The target was a YdhG-like domain-containing protein from Alphaproteobacteria.

Target sequence: MVQSKAADVDTFLADADPARRPWLEKLRQMVRTNLPGHVEGMQWGMPVYSVDGKAIIAFASQKQYVSIYLTGVTIPPQHEEAWSKLDHGKGCVRFRKAEKIEFDLLAAILRDGVKA

Starting nanobody, numbered sequentially along the chain: QVQLVESGGGLVQAGASLRLSCAASGSSLSSSTLQIGWYRQAPGKQRELVAAINPVMGSINYADSVKGRFTISRDRAKNMVYLQMNSLKPEDTAVYYCNFVVIEDYTLDESWGQGTQVTVSS

In silico complex, binder last:
Amino acid sequence: MVQSKAADVDTFLADADPARRPWLEKLRQMVRTNLPGHVEGMQWGMPVYSVDGKAIIAFASQKQYVSIYLTGVTIPPQHEEAWSKLDHGKGCVRFRKAEKIEFDLLAAILRDGVKA
Amino acid sequence: QVQLVESGGGLVQAGASLRLSCAASGSSLSSSTLQIGWYRQAPGKQRELVAAINPVMGSINYADSVKGRFTISRDRAKNMVYLQMNSLKPEDTAVYYCNFVVIEDYTLDESWGQGTQVTVSS
């Protein structure tokens, strides 16, 4: 588990592996666009996005993959098939190649699946 | 699953001290712990972080509003987490929650206690 010491997400991204940075920047923007009312911050050694004080989604740059934690999301039924084909656990997904991050799917899951 | 029980809240006058306790138990205590923390929620406000320990990095973080007044600590042998609150202000009035965040086999799991009320009168 790689944990960042960065104080904010801007610094987290500046410190990121240059090969991954464009995709991590795209991931940041996707989350911010699709999570109205969010608060962005560094928590748990990674970027965390909260609504009303509840963490909804977080992501980390691990040595061999990007991890995305959907801690405040239920996977909507209409997205379950696509989700099932990913390298996922309960409420988390990993991408070994950052270029293969499923941005459109994850955006749809955020829009449709945020828990009350 | 980590189970958390807070205690030590109460009604005090401004300037007083309180010590909150959090007893932790459960099968997930041996998992990788990302955060041991205290949050609070005042009426009509969002829940906010007060103090947190990152056990792996050994770092401690405090909200600006409590720096120099509050101290988080832990007793690993007893599985206890504490929040020493000195120089209490009416603005510290809130329900205080203990929080553990663990990661175990793809799963990031947040555990919360039921909360303990702290009320600070003028």
């Amino acid at each position: 588990m790689v944990q960042s010491k960065a104080a904010d997400v801007d610094t987290f991204l500046a410190d990121a592996d240059p090969a991954r940075r464009p995709w991590l920047e795209k991931l940041r923007q996707m989350v911010r666009t699709n999570l109205p009312g969010h608060v962005e911050g560094m928590q748990w050694g990674m970027p965390v996005y909260s609504v009303d004080g509840k963490a909804i989604i977080a992501f980390a740059s691990q040595k061999q993959y990007v991890s995305i934690y959907l801690t405040g999301v239920t996977i909507p039924p209409q997205h379950e098939e696509a989700w099932s084909k990913l390298d996922h656990g309960k409420g988390c997904v990993r991408f070994r190649k950052a270029e293969k991050i499923e941005f459109d799917l994850l955006a749809a899951i955020l829009r449709d699946g945020v828990k009350a | 699953q980590v189970q958390l029980v807070e205690s030590g809240g109460g009604l005090v006058q401004a300037g007083a001290s309180l010590r909150l306790s959090c007893a932790a138990s459960g099968s997930s205590l041996s998992s990788s712990t990302l955060q041991i923390g205290w949050y609070r929620q005042a009426p009509g406000k969002q829940r906010e972080l007060v103090a947190a320990i990152n056990p792996v990095m050994g770092s401690i973080n405090y909200a600006d509003s409590v720096k120099g007044r509050f101290t988080i600590s832990r007793d690993r042998a007893k599985n206890m987490v504490y929040l020493q609150m000195n120089s209490l202000k009416p603005e510290d009035t809130a329900v205080y929650y203990c929080n553990f965040v663990v990661i175990e086999d793809y799963t990031l799991d947040e555990s919360w206690g039921q909360g303990t009320q702290v009320t600070v009168s003028s």

All structures and binding effects here were model predictions, and experiments might tell a different story.

In the first round, Q35->Y in the binder's CDR1 was examined. Predicted binding was greatly diminished by it. The glutamine had rested against the target's W44, and with tyrosine there the binder found no reliable placement. An aromatic ring can be a good partner for tryptophan, but this design apparently did not accommodate it. The starting nanobody remained the running best.

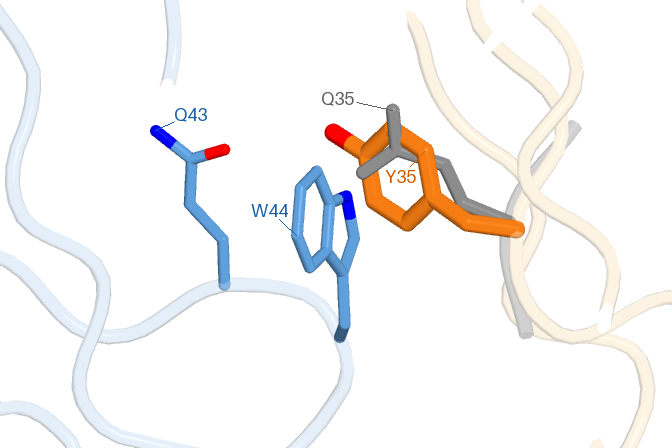
Q35->Y is shown near the target's Q43 and W44, with the old side chain gray, the new one orange and target residues blue. The close-ups each come from a single predicted structure, whose polar contacts are dashed; the discussion ignores those that don't recur across predictions.

After Q35->G/N54->G/Y106->V, modelled binding to the target was sharply reduced. The binder's Q35 had touched the target's W44, N54 in CDR2 had hydrogen-bonded to the target's Q3, and Y106 in CDR3 had lain against the target's C92 and R94, hydrogen-bonding to the arginine. Glycine and valine cannot make those side-chain bonds, which may be why no convincing complex emerged.

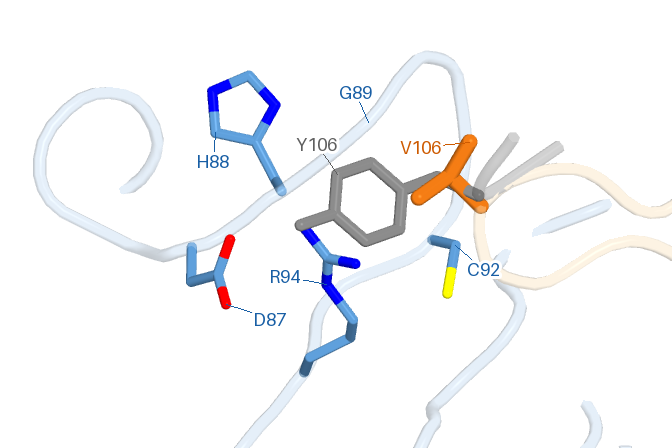
Y106->V is shown with the target's D87, H88, G89, C92 and R94.

The Q35->L/M57->E/I103->W/L108->Y variant was expected to bind far more weakly than the running best. Besides altering the neighbor of the target's W44 at position 35, it put a charge where M57 had leaned on the target's Q3 and K5. It also enlarged I103, which had met the target's M1 and Y69, and L108, which had met its W44, Y69 and T71. Crowding was a plausible problem, but the placement was too uncertain to tell.

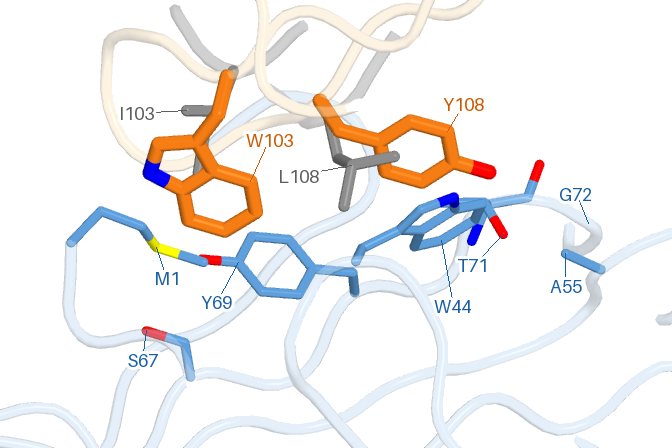
L108->Y and I103->W are laid onto the earlier design's pose, with the target's M1, W44, A55, S67, Y69, T71 and G72.

With V56->I/M57->F/I103->L, the binder was likely on par with the running best. In CDR2, I56 settled against the target's Q3, which valine had only grazed, and F57 added the target's S4 to the Q3 and K5 that methionine had reached. L103 kept the target's M1 and Y69, while the binder's L108 picked up its M46. These conservative hydrophobic swaps seemed tolerated, but the extra contact brought no predicted gain and they were not kept.

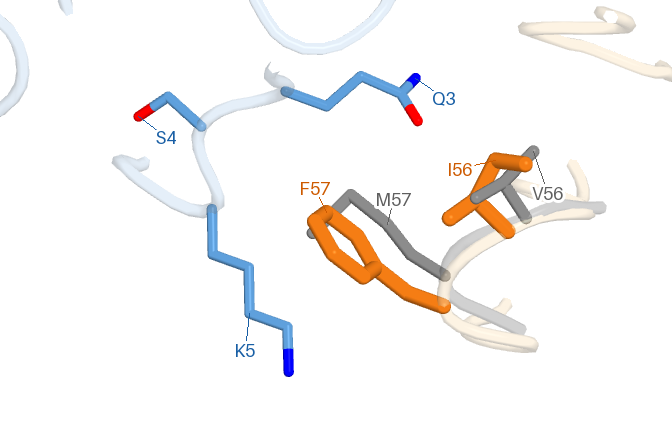
M57->F and V56->I are shown with the target's Q3, S4 and K5.

Next, Q35->E/V101->W/Y106->W/T107->W was examined, and it diminished predicted binding. The binder's Q35 and V101 had both sat against the target's W44, Y106 had bonded to its R94, and T107 had skimmed its K90 and C92. The variant had no dependable binding position. So much tryptophan in CDR3 may have been too bulky, though the new charge at 35 could also have mattered.

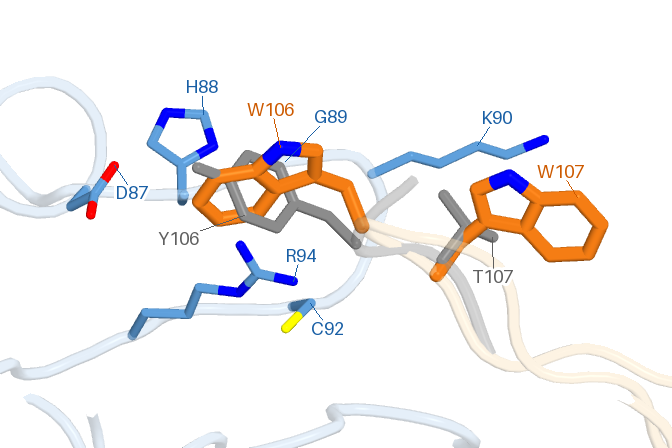
Y106->W and T107->W are shown with the target's D87, H88, G89, K90, C92 and R94.

Binding after the single CDR3 swap E110->I was predicted to improve. Glutamate had lain against the target's W44. Isoleucine kept that contact and also reached the target's T71, which the binder's L108 let go, while the binder's L34 gained the target's Q3. A hydrophobic side chain probably suited the tryptophan better than a carboxylate, which is costly to shield from water. This became the running best.

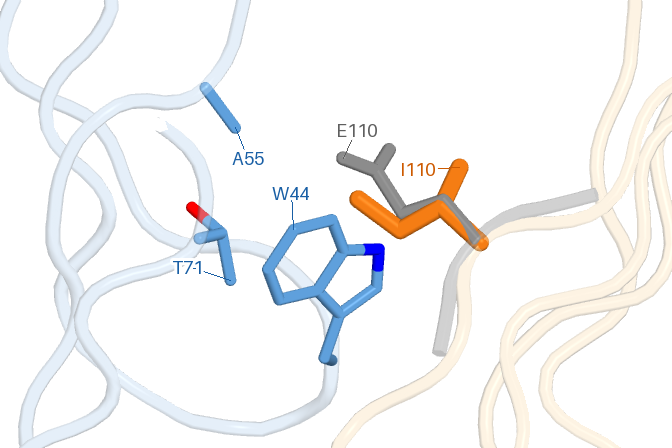
E110->I is shown with the target's W44, A55 and T71.

On that background, the Q35->Y variant was expected to bind more weakly than the running best. Tyrosine sat against the target's W44, as glutamine had, but other contacts gave way. The binder's L34 left W44, its I103 left the target's Y69, and its framework Q46 lost a hydrogen bond to the target's D52. Making room for the ring seemed to disturb the surrounding fit, and the swap was dropped.

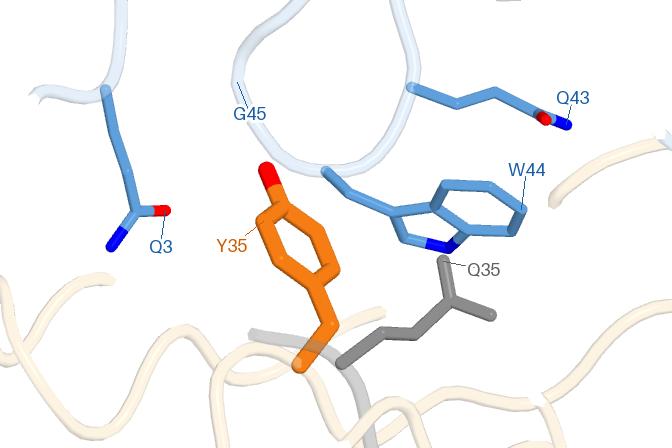
Q35->Y is shown with the target's Q3, Q43, W44 and G45.

With Q35->Y/P55->L/D105->E/T107->S, the nanobody was likely a better binder than the running best. Y35 again met the target's W44. In CDR3, the longer E105 formed a salt bridge with the target's R94, where aspartate had made no lasting contact. Position 55 stayed clear of the target, and S107 only brushed it. The binder shifted, bringing its V56 onto the target's Q3, W44 and G45, while its Q46 released the target's D52 and its N54 lost the bond to Q3.

Since tyrosine alone had hurt, the accompanying swaps presumably made the difference, perhaps through the salt bridge or the removal of a rigid proline. None was tested separately, and all four were carried forward.

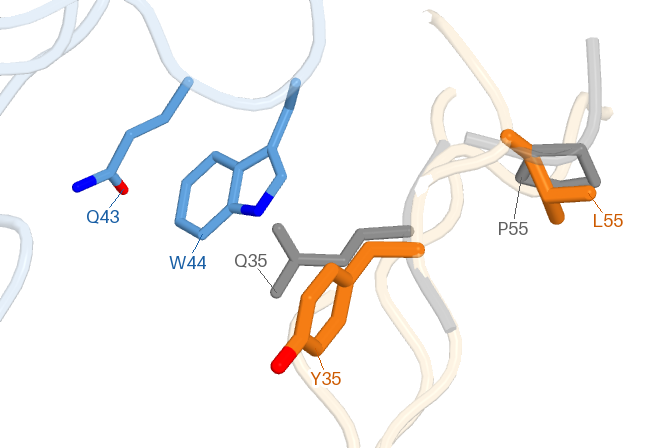
Q35->Y and P55->L are shown with the target's Q43 and W44.

Then L34->M/V101->Y/I103->V/Y106->R was examined. Modelled binding was greatly diminished, and no trustworthy arrangement remained. The binder's L34 and V101 had flanked the target's W44, and I103 had touched its M1 and Y69. The binder's Y106 had by now been lying along the target's D87, H88, G89 and R94, hydrogen-bonding to D87 and R94. Arginine there risked repelling R94, and tyrosine at 101 may have crowded the tryptophan.

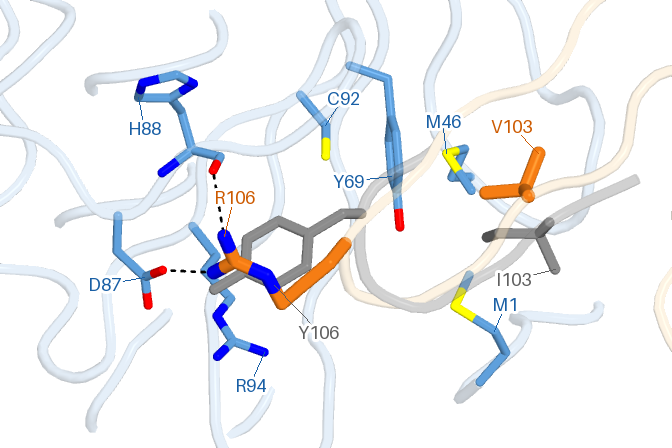
Y106->R and I103->V are shown with the target's M1, M46, Y69, D87, H88, C92 and R94.

After L34->F/V56->Q/V101->Y/L108->I, predicted binding was steeply reduced. All four original binder residues had touched the target's W44, with L108 also covering its M46, Y69 and T71. Adding rings, a polar group and different branching around one tryptophan may have spoiled a close fit. The variant could not be placed with any certainty, so the blame could not be divided.

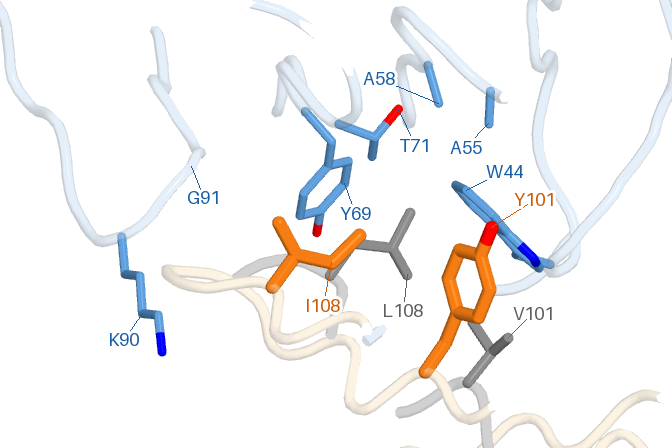
L108->I and V101->Y are shown with the target's W44, A55, A58, Y69, T71, K90 and G91.

The Y35->R/I103->N/E104->A/L108->F variant was expected to bind more weakly than the running best. R35 stayed on the target's W44, and A104 hardly engaged the target. N103 hydrogen-bonded to the target's Y69 but left its M1, and F108 left its M46. The backbone at binder positions 106 and 108 bonded to the target's K90, and the binder's D109 formed a salt bridge with that lysine, but E105 lost its bridge to the target's R94. The new polar contacts apparently did not repay those losses.

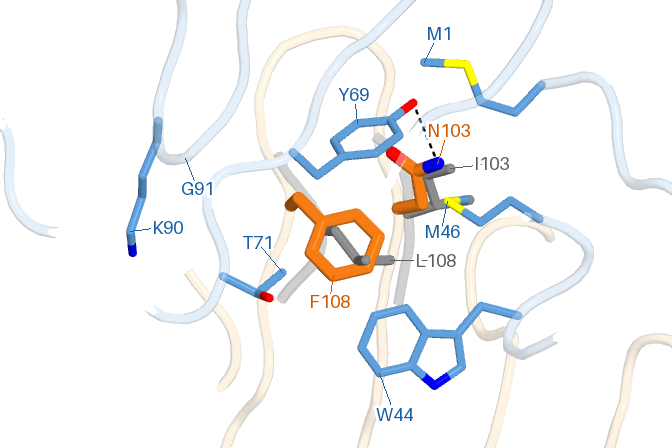
L108->F and I103->N are shown with the target's M1, W44, M46, Y69, T71, K90 and G91.

L29->S/I36->M/I60->T gave what was likely a better binder than the running best. None of these CDR1 and CDR2 positions touched the target consistently, before or after, so their own contacts did not explain it. The binder did shift. Its Y35 gained packing and a hydrogen bond with the target's Q3, and its framework Y39 bonded to the target's Q43, while its L34 and V56 gave up contacts. The swaps may have changed how the loops sat, and this became the running best.

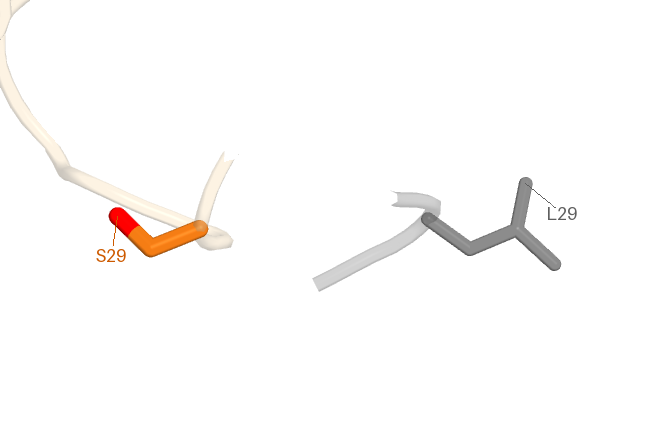
L29->S is shown with the old binder laid onto the new pose and no target residue near enough to draw.

Next came E104->D/E105->Q/Y106->R/L108->I, all in CDR3, and predicted binding was diminished. D104 kept a backbone hydrogen bond to the target's Y69, but neutral Q105 traded the salt bridge with the target's R94 for a hydrogen bond to its Y65. R106 paired with the target's D87, yet put a positive charge close to R94. I108 lost the target's M46. Despite new backbone bonds to the target's K90, the charges around R94 were probably less well matched.

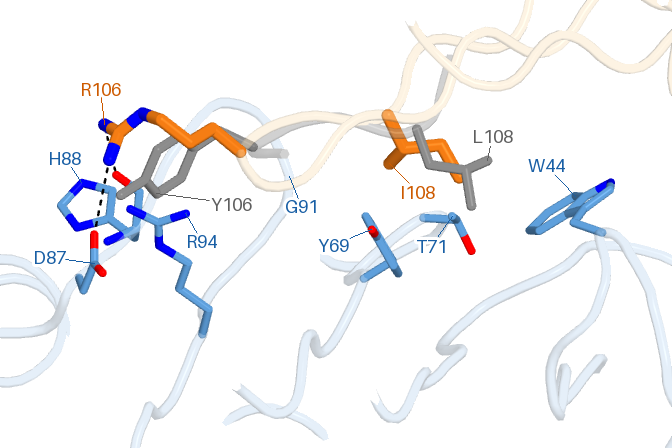
Y106->R and L108->I are shown with the target's W44, Y69, T71, D87, H88, G91 and R94.

After Y35->S/I103->V/S107->N, modelled binding was greatly reduced. S35 lost the target's Q3 and scarcely reached its W44. V103 kept the target's M1 and Y69 but no longer reached W44 or M46, while position 107 remained marginal. The binder moved, regaining contacts through L34 and V56 but losing its framework bonds to the target's Q43 and D52. The smaller side chains plausibly left the area around W44 underfilled.

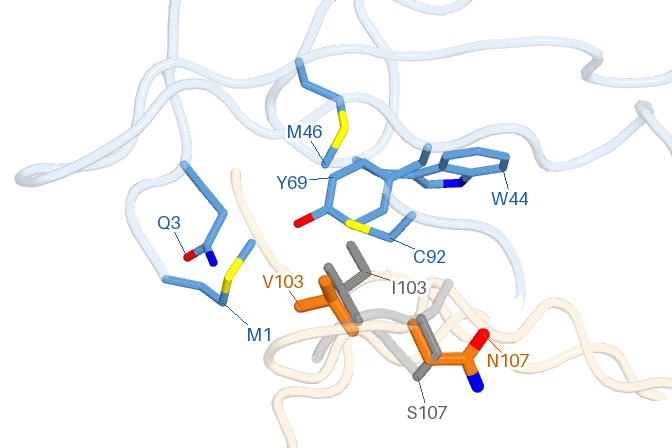
I103->V and S107->N are shown with the target's M1, Q3, W44, M46, Y69 and C92.

The Y35->T/N54->I/Y106->Q/I110->L variant was expected to bind far more weakly than the running best. It replaced the binder's Y35 and N54, both hydrogen-bonded to the target's Q3, and Y106, bonded to its D87 and R94. It also reshaped position 110 beside the target's W44. No credible complex resulted, perhaps because both ends of the interface were disturbed at once.

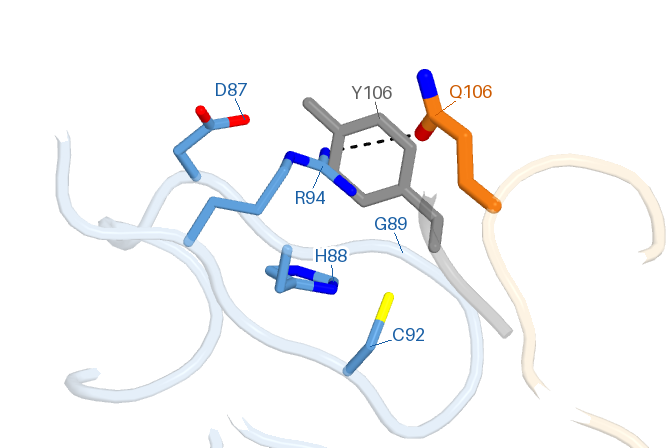
Y106->Q is shown with the target's D87, H88, G89, C92 and R94.

With Y35->H/N54->H/E105->L/Y106->L, the nanobody was likely a much poorer binder than the running best. H35 kept the hydrogen bond to the target's Q3 and the contact with its W44, but H54 merely rested on Q3. L105 turned to the target's M1, abandoning the salt bridge. L106 still lay against the target's H88, G89 and R94 but could not hydrogen-bond to D87 or R94. Nonpolar contact seemed a poor substitute on this charged patch.

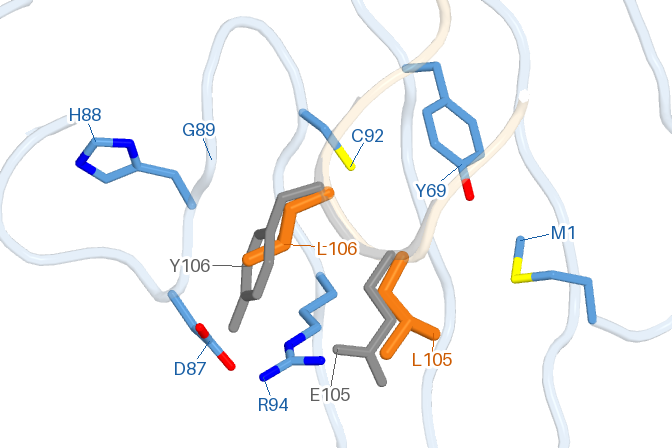
Y106->L and E105->L are shown with the target's M1, Y69, D87, H88, G89, C92 and R94.

The best design overall came from the twelfth round and carried L29->S/Q35->Y/I36->M/P55->L/I60->T/D105->E/T107->S/E110->I. It was predicted to bind far better than the start, with a confidently modelled interface.

Final sequence: QVQLVESGGGLVQAGASLRLSCAASGSSSSSSTLYMGWYRQAPGKQRELVAAINLVMGSTNYADSVKGRFTISRDRAKNMVYLQMNSLKPEDTAVYYCNFVVIEEYSLDISWGQGTQVTVSS

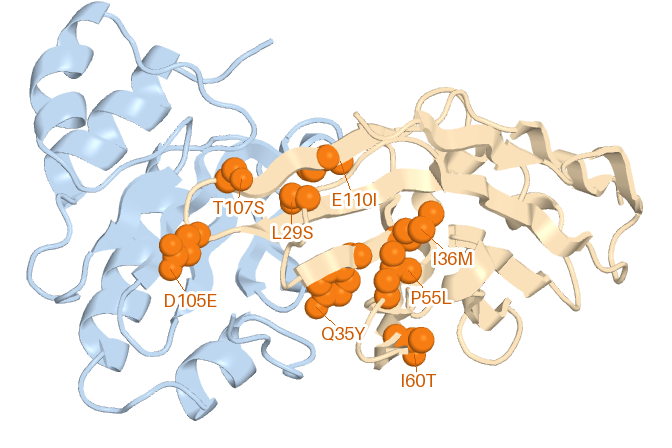
The whole final complex is shown with the target pale blue, the binder pale orange and side chains that differ from the start as orange spheres.

So what did this target want? The predictions favored a close hydrophobic fit around its W44, extending to M46, Y69 and T71, supplied by the binder's V101, I103, L108 and I110. Isoleucine in place of glutamate at 110 was the only gain traced to a single swap, and leucine seemed acceptable at 103. Tyrosine at binder position 35 linked the target's W44 and Q3, but succeeded only alongside other changes.

At the target's R94 and D87, the predictions favored an acidic side chain long enough to reach R94 from binder position 105, and a tyrosine at 106 able to bond to both. Polar support came from the binder's N54 to the target's Q3, and from framework Y39 and Q46 to the target's Q43 and D52.

The predictions disfavored variants with large rings at binder positions 101, 103 or 108, smaller side chains at 35 and 103, no negative charge at 105, or any tested replacement of Y106. Those swaps all came in combinations, so they were warnings rather than individual verdicts.